# Antibody replacements against an HPt domain-containing protein

Target, an HPt domain-containing protein from Pirellulaceae: MTTIDHQSLIYSDFGDDEDLAELVEMFVDEIPDRVQTMLDAADSSDWEQLGRIAHQMKGAAGSYGFSEVTNVAAVLEHACRQNASAETIQRALQDLVTMCLKMRAGTPG

Starting Fv, numbered sequentially along each chain: VH: QVQLQESGAGLVKPSETLSLTCGVAGGSIFLWSWSWIRQPPGKGLEWIGEILIGEFTNYNPSLKSRVTISVDTSKSQFSLKLSSVTAADTAVYYCARGRVLGPGSGAGGYWGQGTLVTVSS VL: DIQMTQSPSILSASVGDRVTITCRASQSISKYLAWYQQKPGKAPTLVIYDATKLQSGVPSRFSGTESGTEFTLTISSLQPDDFATYYCQQSLSFPFTFGQGTKLEIK

Predicted complex (target, then binder):
């Protein structure tokens, strides 16, 4: 991913774990599709679906060692559950997508 | 369905700034990749740049010193400014929406109809 | 910059022909390759994304392949609506360069 600042990339706590590294890699490979699904839900104002995706992202990110992503996903989930304004939800989604742009498998360079 | 429409002056004098706006209907302006592409008459396509999720800009290095792409979420618009134009900047200009991540993050599947901008004295 | 070289520049063919247009990248671009169709006076339209995937609404006679740095667009049985100019575009590395185009003409 070369679309933003390489120096702020986010790696899994488990990137050098022989048993977990492949699973982390598979999770990171799914991120573009998860982002697409979140953006589609936002375009249709399906805040319930967006909240469910955010909840799933929160759990998965935590499980695969991306704790920074977990916190941002939780903010989006909460905004959806509380029926926050579209502007508030959109901002939380933007923050989560920004984190997704920075995610990498493996270990820092 | 997202729909894109370019607008702006069709004639620009040399050394001045080319300024175009792309109006977006049917989707969130703030959440995708929004690109400008140009095509000189009778020639191929050139990627100018993009703005990602309303915040991150990427520009063609050949144009980087002269290009600004920005978004106005209140108007559902994103814009192109190209400074110090010459006759070489005469082209049809297209706006487009693409994916933020992964394959197909270039120009993508949604394009405006294009607008011709002529640079002439 | 990653150069995208298309061949041929002009392809003359008849309705019903099988045609293949090639795009070669100057370095590996993985599957970050799209094909566009453009008719005179119109904007390009997306035909293939991810090197091999058919965009929604595009007829199944279109297909894409990938082998190393070589990508192809194939039209299995050419129809009158298919005469157009075709462009590939890579989206791995900035700038997201297009090929120079292949004009598909009536023989």
């Amino acid at each position: 991913m070369t679309t933003i600042d390489h120096q702020s990339l986010i790696y899994s706590d488990f990137g050098d774990d022989e048993d977990l590294a492949e699973l982390v890699e598979m999770f990171v490979d799914e991120i573009p599709d998860r982002v697409q699904t979140m953006l589609d839900a936002a375009d249709s104002s399906d805040w319930e679906q967006l909240g469910r995706i955010a909840h799933q992202m929160k759990g998965a990110a935590g499980s695969y060692g991306f704790s920074e992503v977990t916190n941002v996903a939780a903010v989006l989930e909460h905004a959806c559950r509380q029926n926050a304004s579209a502007e508030t939800i959109q901002r939380a989604l933007q923050d989560l997508v920004t984190m997704c742009l920075k995610m990498r498998a493996g270990t820092p360079g | 369905q997202v729909q894109l429409q370019e607008s702006g002056a069709g004639l620009v004098k040399p050394s001045e700034t080319l300024s175009l706006t792309c109006g977006v209907a049917g989707g969130s302006i703030f959440l995708w990749s929004w690109s400008w592409i140009r095509q000189p008459p009778g020639k191929g396509l050139e990627w100018i740049g993009e703005i990602l999720i309303g915040e991150f800009t990427n520009y063609n290095p050949s144009l980087k010193s002269r290009v600004t792409i920005s978004v106005d979420t209140s108007k559902s618009q994103f814009s192109l400014k190209l400074s110090s134009v010459t006759a070489a900047d005469t082209a049809v200009y297209y706006c487009a929406r693409g994916r933020v991540l992964g394959p197909g993050s270039g120009a993508g599947g949604y394009w405006g109809q294009g607008t011709l901008v002529t640079v002439s004295s | 910059d990653i150069q995208m070289t298309q061949s041929p520049s002009i392809l003359s063919a008849s309705v019903g022909d099988r045609v293949t247009i090639t795009c070669r990248a100057s370095q590996s671009i993985s599957k970050y390759l799209a094909w566009y169709q453009q008719k005179p006076g119109k904007a390009p339209t997306l035909v293939i994304y991810d090197a091999t995937k058919l965009q929604s609404g595009v007829p199944s006679r279109f297909s894409g392949t990938e082998s190393g740095t070589e990508f192809t667009l194939t039209i299995s049985s050419l129809q009158p609506d298919d005469f157009a100019t075709y462009y590939c575009q890579q989206s791995l590395s900035f700038p997201f360069t297009f090929g120079q185009g292949t004009k598909l003409e009536i023989k």

All structures and changes in binding described here are computed rather than measured.

## VH S28Y + VL F94L

Q: VH Ser28 in CDR-H1 grazes target Asp43 and Gln90, while VL Phe94 in CDR-L3 rests on target Thr2 and Thr3. The S28Y+F94L candidate and the starting design are predicted to bind about equally. True or false?

A: False; the candidate is predicted to bind better and becomes the parent sequence. VH Tyr28 lies against target Gln90 and hydrogen-bonds to it, while VL Leu94 keeps only target Thr3. Tyrosine's reach may explain the gain, but neither replacement is tested alone.

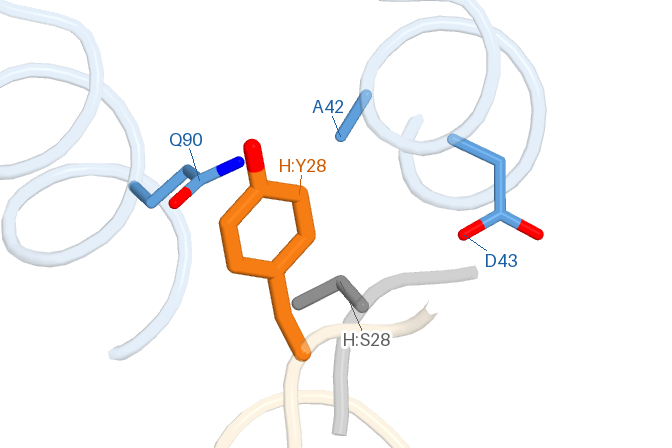
VH S28Y near target Ala42, Asp43 and Gln90, with the old side chain gray, the new one orange and target residues blue. Throughout, dashed lines are the polar contacts of just the one model drawn; only those that persist from model to model count as bonds in the text.

## VH F56Q + VH P103V

Q: VH Phe56 in CDR-H2 contacts target Ile4, Thr98 and Leu101; VH Pro103 in CDR-H3 has no lasting contact. Is F56Q+P103V tolerated without loss of affinity?

A: No, predicted affinity falls sharply. No reliable complex emerges. Polar glutamine probably suits this largely nonpolar patch poorly, though losing proline could also reshape CDR-H3.

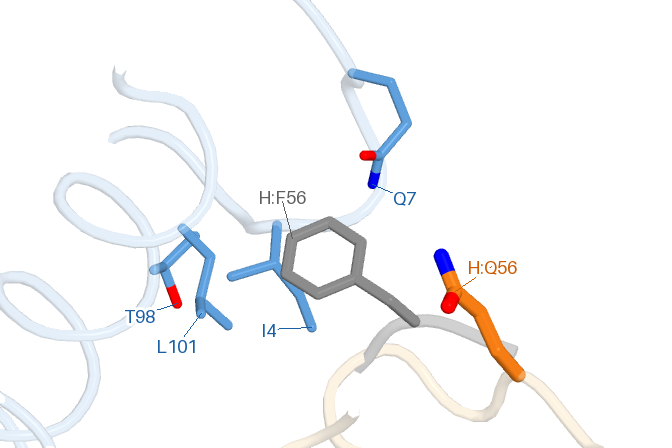
VH F56Q near target Ile4, Gln7, Thr98 and Leu101.

## VH G102V

Q: VH Gly102 in CDR-H3 brushes target Met1 and Pro32. Is it true that G102V would leave binding unaffected?

A: Yes, predicted binding is essentially unaffected, and the parent sequence stays. VH Val102 reaches target Thr2 and VH Pro103 meets target Met1, but VH Leu101 loses target Pro32 and Leu101. The gains and losses may cancel.

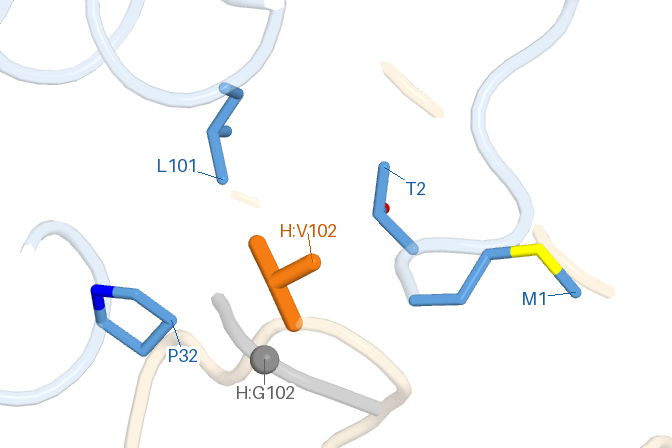
VH G102V near target Met1, Thr2, Pro32 and Leu101.

## VH I53L

Q: VH Ile53 in CDR-H2 touches target Thr98 and Leu101 and makes a backbone hydrogen bond to target Gln94. The I53L candidate and the parent sequence are predicted to bind about equally. True or false?

A: False; the candidate is predicted to bind far better and is carried forward. VH Leu53 keeps those contacts and adds target Val97, although VL Leu94 loosens from target Thr3. Leucine branches farther from the backbone than isoleucine, which may fit this helix more snugly.

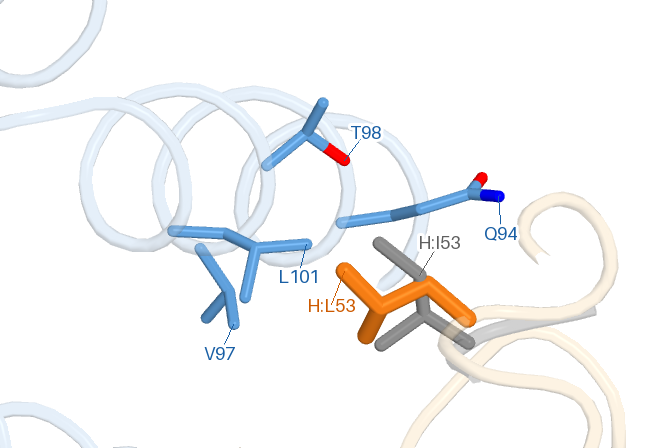
VH I53L near target Gln94, Val97, Thr98 and Leu101.

## VH R99K

Q: VH Arg99 in CDR-H3 lies against target Gln36 and hydrogen-bonds to it. Is R99K tolerated without loss of affinity?

A: No, modelled affinity drops. Lysine keeps the packing and the positive charge but loses the hydrogen bond, suggesting that arginine's longer reach and multiple donors matter here.

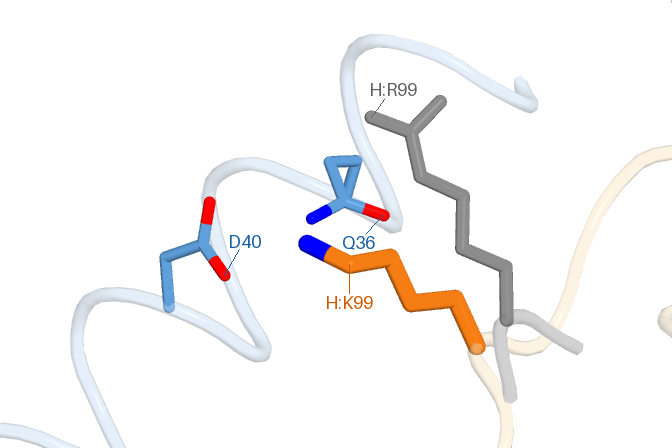
VH R99K near target Gln36 and Asp40.

## VH W32Y

Q: VH Trp32 in CDR-H1 covers target Gln36, Leu39 and Asp43. Is it true that W32Y would leave binding unaffected?

A: No, binding is expected to drop. Tyrosine retains target Leu39 and Asp43, even hydrogen-bonding to the latter, but loses Gln36. The new bond apparently cannot make up for tryptophan's broader surface.

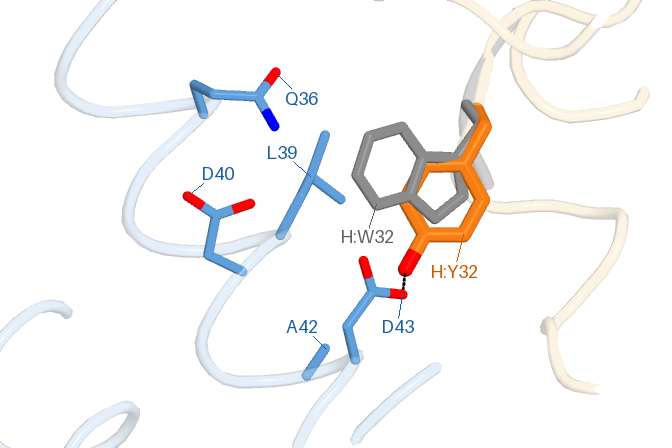
VH W32Y near target Gln36, Leu39 and Asp43.

## VH V100L + VL L94I

Q: VH Val100 in CDR-H3 contacts target Leu101, and VL Leu94 skims target Thr3. The V100L+L94I candidate and the parent sequence are predicted to bind about equally. True or false?

A: False; the candidate is predicted to bind far worse. Its placement is uncertain, so contacts cannot explain the loss. Leucine may crowd a space suited to valine, but the VL replacement could contribute.

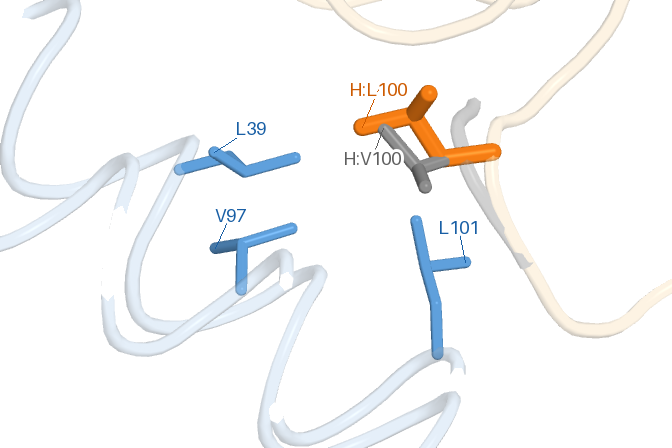
VH V100L near target Leu39, Val97 and Leu101.

## VH R97N

Q: VH Arg97 in CDR-H3 forms a salt bridge with target Asp43. Is R97N tolerated without loss of affinity?

A: No, the predicted loss is large, and no dependable binding arrangement is found. Short, neutral asparagine cannot reproduce the charge pair, which probably anchors this part of the interface.

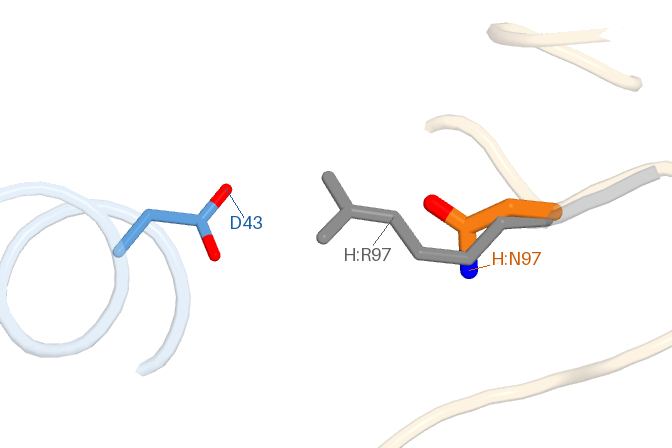
VH R97N near target Asp43, overlaid on the parent sequence's pose.

## VH F56L + VL L94T

Q: VH Phe56 rests on target Thr98 and Leu101, while VL Leu94 just reaches target Thr3. Is it true that F56L+L94T would leave binding unaffected?

A: No, computed binding drops steeply. VH Leu56 only grazes target Ile4, and VL Thr94 makes no consistent contact. The patch may need an aromatic ring's breadth as well as nonpolar character, although the two effects are not separated.

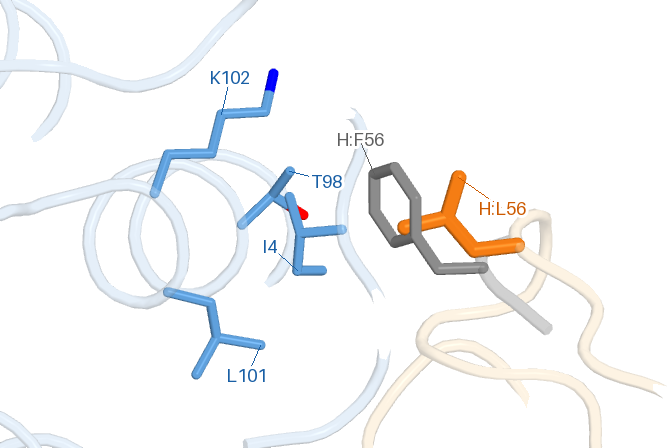
VH F56L near target Ile4, Thr98, Leu101 and Lys102.

## VH W32Y + VH L53G

Q: VH Trp32 covers target Gln36, Leu39 and Asp43. VH Leu53 meets target Val97, Thr98 and Leu101, with a backbone hydrogen bond to Gln94. The W32Y+L53G candidate and the parent sequence are predicted to bind about equally. True or false?

A: False; predicted binding is far worse, with no trustworthy pose. W32Y alone costs less, so removing the leucine side chain probably adds to the damage.

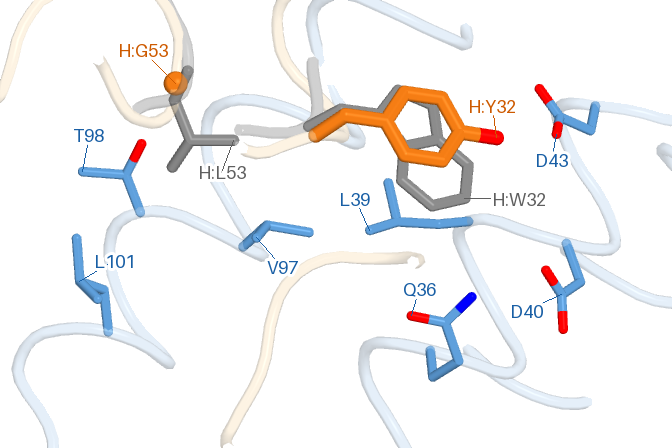
VH W32Y+L53G near target Leu39, Asp43, Val97 and Thr98, overlaid on the parent sequence's pose.

## VH F30T + VH L101F

Q: VH Phe30 in CDR-H1 contacts target Gln90, Arg91 and Gln94. VH Leu101 in CDR-H3 contacts target Pro32 and Leu101. Is F30T+L101F tolerated without loss of affinity?

A: Yes, and predicted affinity even improves, so both replacements join the parent sequence. VH Thr30 keeps only target Gln94, while VH Phe101 holds both earlier partners and adds target Val35. The ring may fill this nonpolar patch better, and threonine may suit its polar surroundings, but neither can be credited alone.

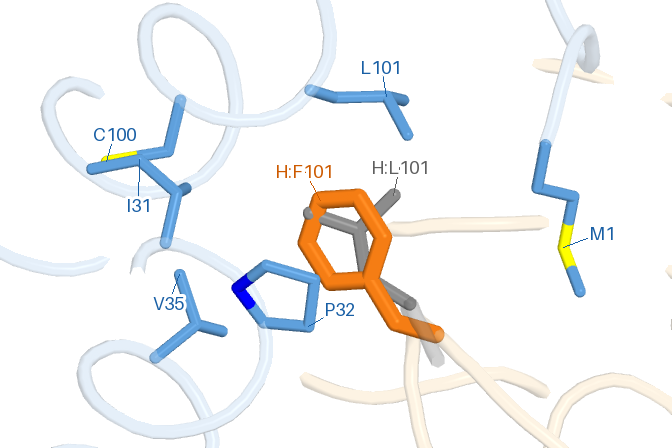
VH L101F near target Pro32, Val35 and Leu101.

## VH T30S + VH W32Y

Q: VH Thr30 touches target Gln94, and VH Trp32 now rests on target Leu39 and Asp43. Is it true that T30S+W32Y would leave binding unaffected?

A: No, binding is predicted to drop. VH Ser30 scarcely reaches target Gln94, and VH Tyr32 trades packing against target Asp43 for a hydrogen bond. VH Tyr28 also loses its hydrogen bond to target Gln90. Since W32Y is unfavorable alone, serine's share is unclear.

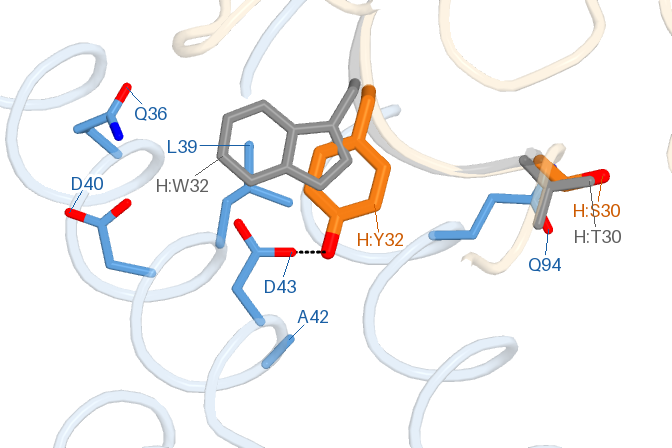
VH T30S+W32Y near target Leu39, Asp43 and Gln94.

## VH T30D + VH R97Y

Q: VH Thr30 contacts target Gln94, and VH Arg97 pairs with target Asp43. The T30D+R97Y candidate and the parent sequence are predicted to bind about equally. True or false?

A: False; modelled binding is far weaker, and the candidate cannot be placed reliably. As with R97N, losing the salt bridge is a likely cause, though the added negative charge may also hurt.

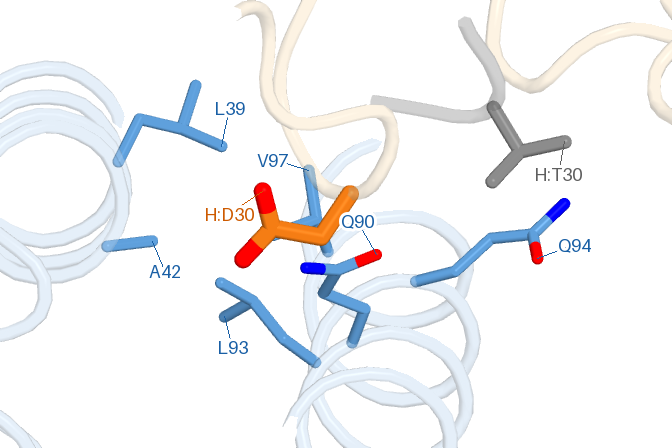
VH T30D near target Gln90, Leu93 and Gln94, overlaid on the parent sequence's pose.

## VH Y28S + VH L31I

Q: VH Tyr28 touches and hydrogen-bonds to target Gln90. VH Leu31 in CDR-H1 nestles among target Leu39, Gln90, Leu93 and Gln94. Is Y28S+L31I tolerated without loss of affinity?

A: No, predicted affinity falls greatly, leaving no convincing complex. Serine gives up tyrosine's reach, and isoleucine's branch near the backbone may fit poorly between the target helices. Either could contribute.

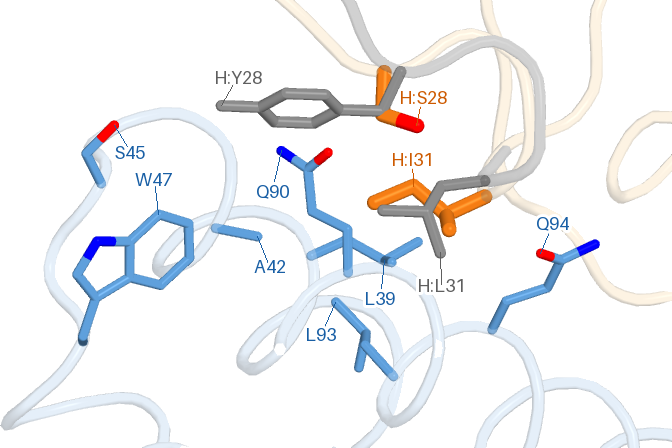
VH Y28S+L31I near target Leu39, Gln90, Leu93 and Gln94.

## VH W32N + VL F96V

Q: VH Trp32 lies on target Leu39 and Asp43; VL Phe96 in CDR-L3 has no persistent target contact. Is it true that W32N+F96V would leave binding unaffected?

A: No, expected binding declines. VH Asn32 merely brushes target Leu39, and VL Val96 gains no stable contact. This again suggests a need for a broad ring at VH position 32, though the VL replacement could act indirectly.

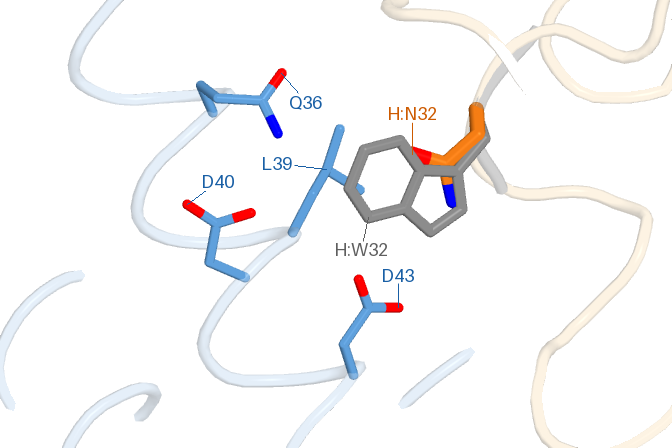
VH W32N near target Gln36, Leu39, Asp40 and Asp43.

## VH L31V + VL S91W

Q: VH Leu31 contacts target Leu39, Gln90, Leu93 and Gln94, while VL Ser91 in CDR-L3 has no regular target partner. The L31V+S91W candidate and the parent sequence are predicted to bind about equally. True or false?

A: False; the candidate is predicted to bind far worse, and its pose is unresolved. Valine may be too short to bridge the helices, or bulky tryptophan may disturb neighboring antibody loops.

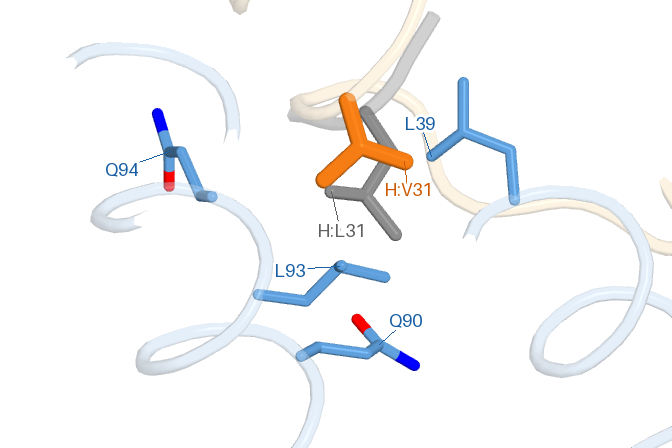
VH L31V near target Leu39, Gln90, Leu93 and Gln94.

## VH L53G

Q: VH Leu53 now sits against target Val97 and Thr98, keeping its backbone hydrogen bond to target Gln94. Is L53G tolerated without loss of affinity?

A: No, computed affinity drops heavily, with no well-defined complex. Glycine could in principle keep the backbone bond, so lost side-chain packing or a more flexible loop is the likelier cause.

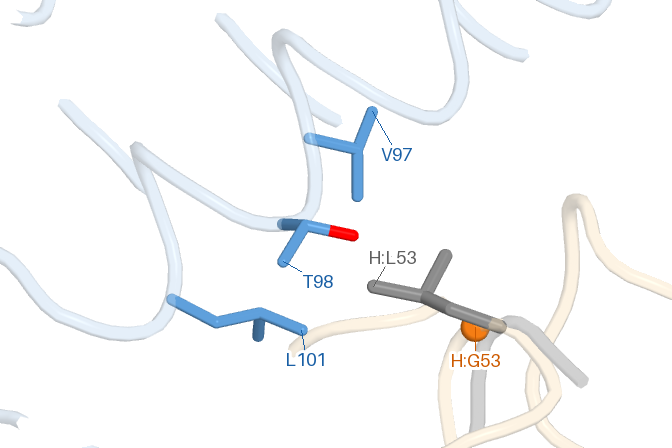
VH L53G near target Val97, Thr98 and Leu101.

## What the target wants from a binder

The best candidate carries VH S28Y+F30T+I53L+L101F and VL F94L, and is predicted to bind far better than the starting design.

Its sequence: VH: QVQLQESGAGLVKPSETLSLTCGVAGGYITLWSWSWIRQPPGKGLEWIGEILLGEFTNYNPSLKSRVTISVDTSKSQFSLKLSSVTAADTAVYYCARGRVFGPGSGAGGYWGQGTLVTVSS VL: DIQMTQSPSILSASVGDRVTITCRASQSISKYLAWYQQKPGKAPTLVIYDATKLQSGVPSRFSGTESGTEFTLTISSLQPDDFATYYCQQSLSLPFTFGQGTKLEIK

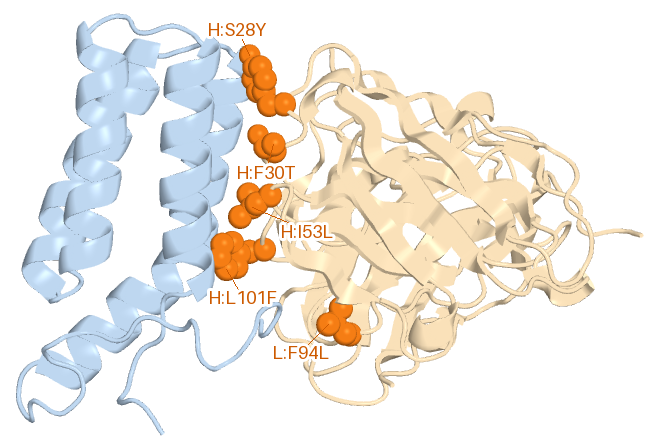
The whole final complex, with the target pale blue, the binder pale orange and side chains that differ from the start as orange spheres.

The predictions favor an interface carried by VH against the target's helices. The clearest evidence, from single replacements, supports VH Leu53 against target Val97 and Thr98, positively charged VH Arg97 opposite target Asp43, and the broad ring of VH Trp32 over target Leu39 and Asp43. VH Arg99 is preferred to lysine beside target Gln36, although its hydrogen bond is absent from the final model.

Paired replacements give more tentative support to aromatic VH Phe56 on target Ile4, Thr98 and Leu101, and VH Phe101 on target Pro32, Val35 and Leu101. They also favor nonpolar VH Leu31 between target Leu39 and Leu93, and compact VH Val100 beside target Val97. On the polar side, VH Tyr28 and Thr30 meet target Gln90 and Gln94, respectively.

The predictions disfavor removing the salt bridge, shrinking the aromatic rings at VH positions 32 and 56, or stripping the side chain from VH position 53. Even conservative replacements need care, because shape appears to matter as much as chemical class, and an extra hydrogen bond need not repay lost packing.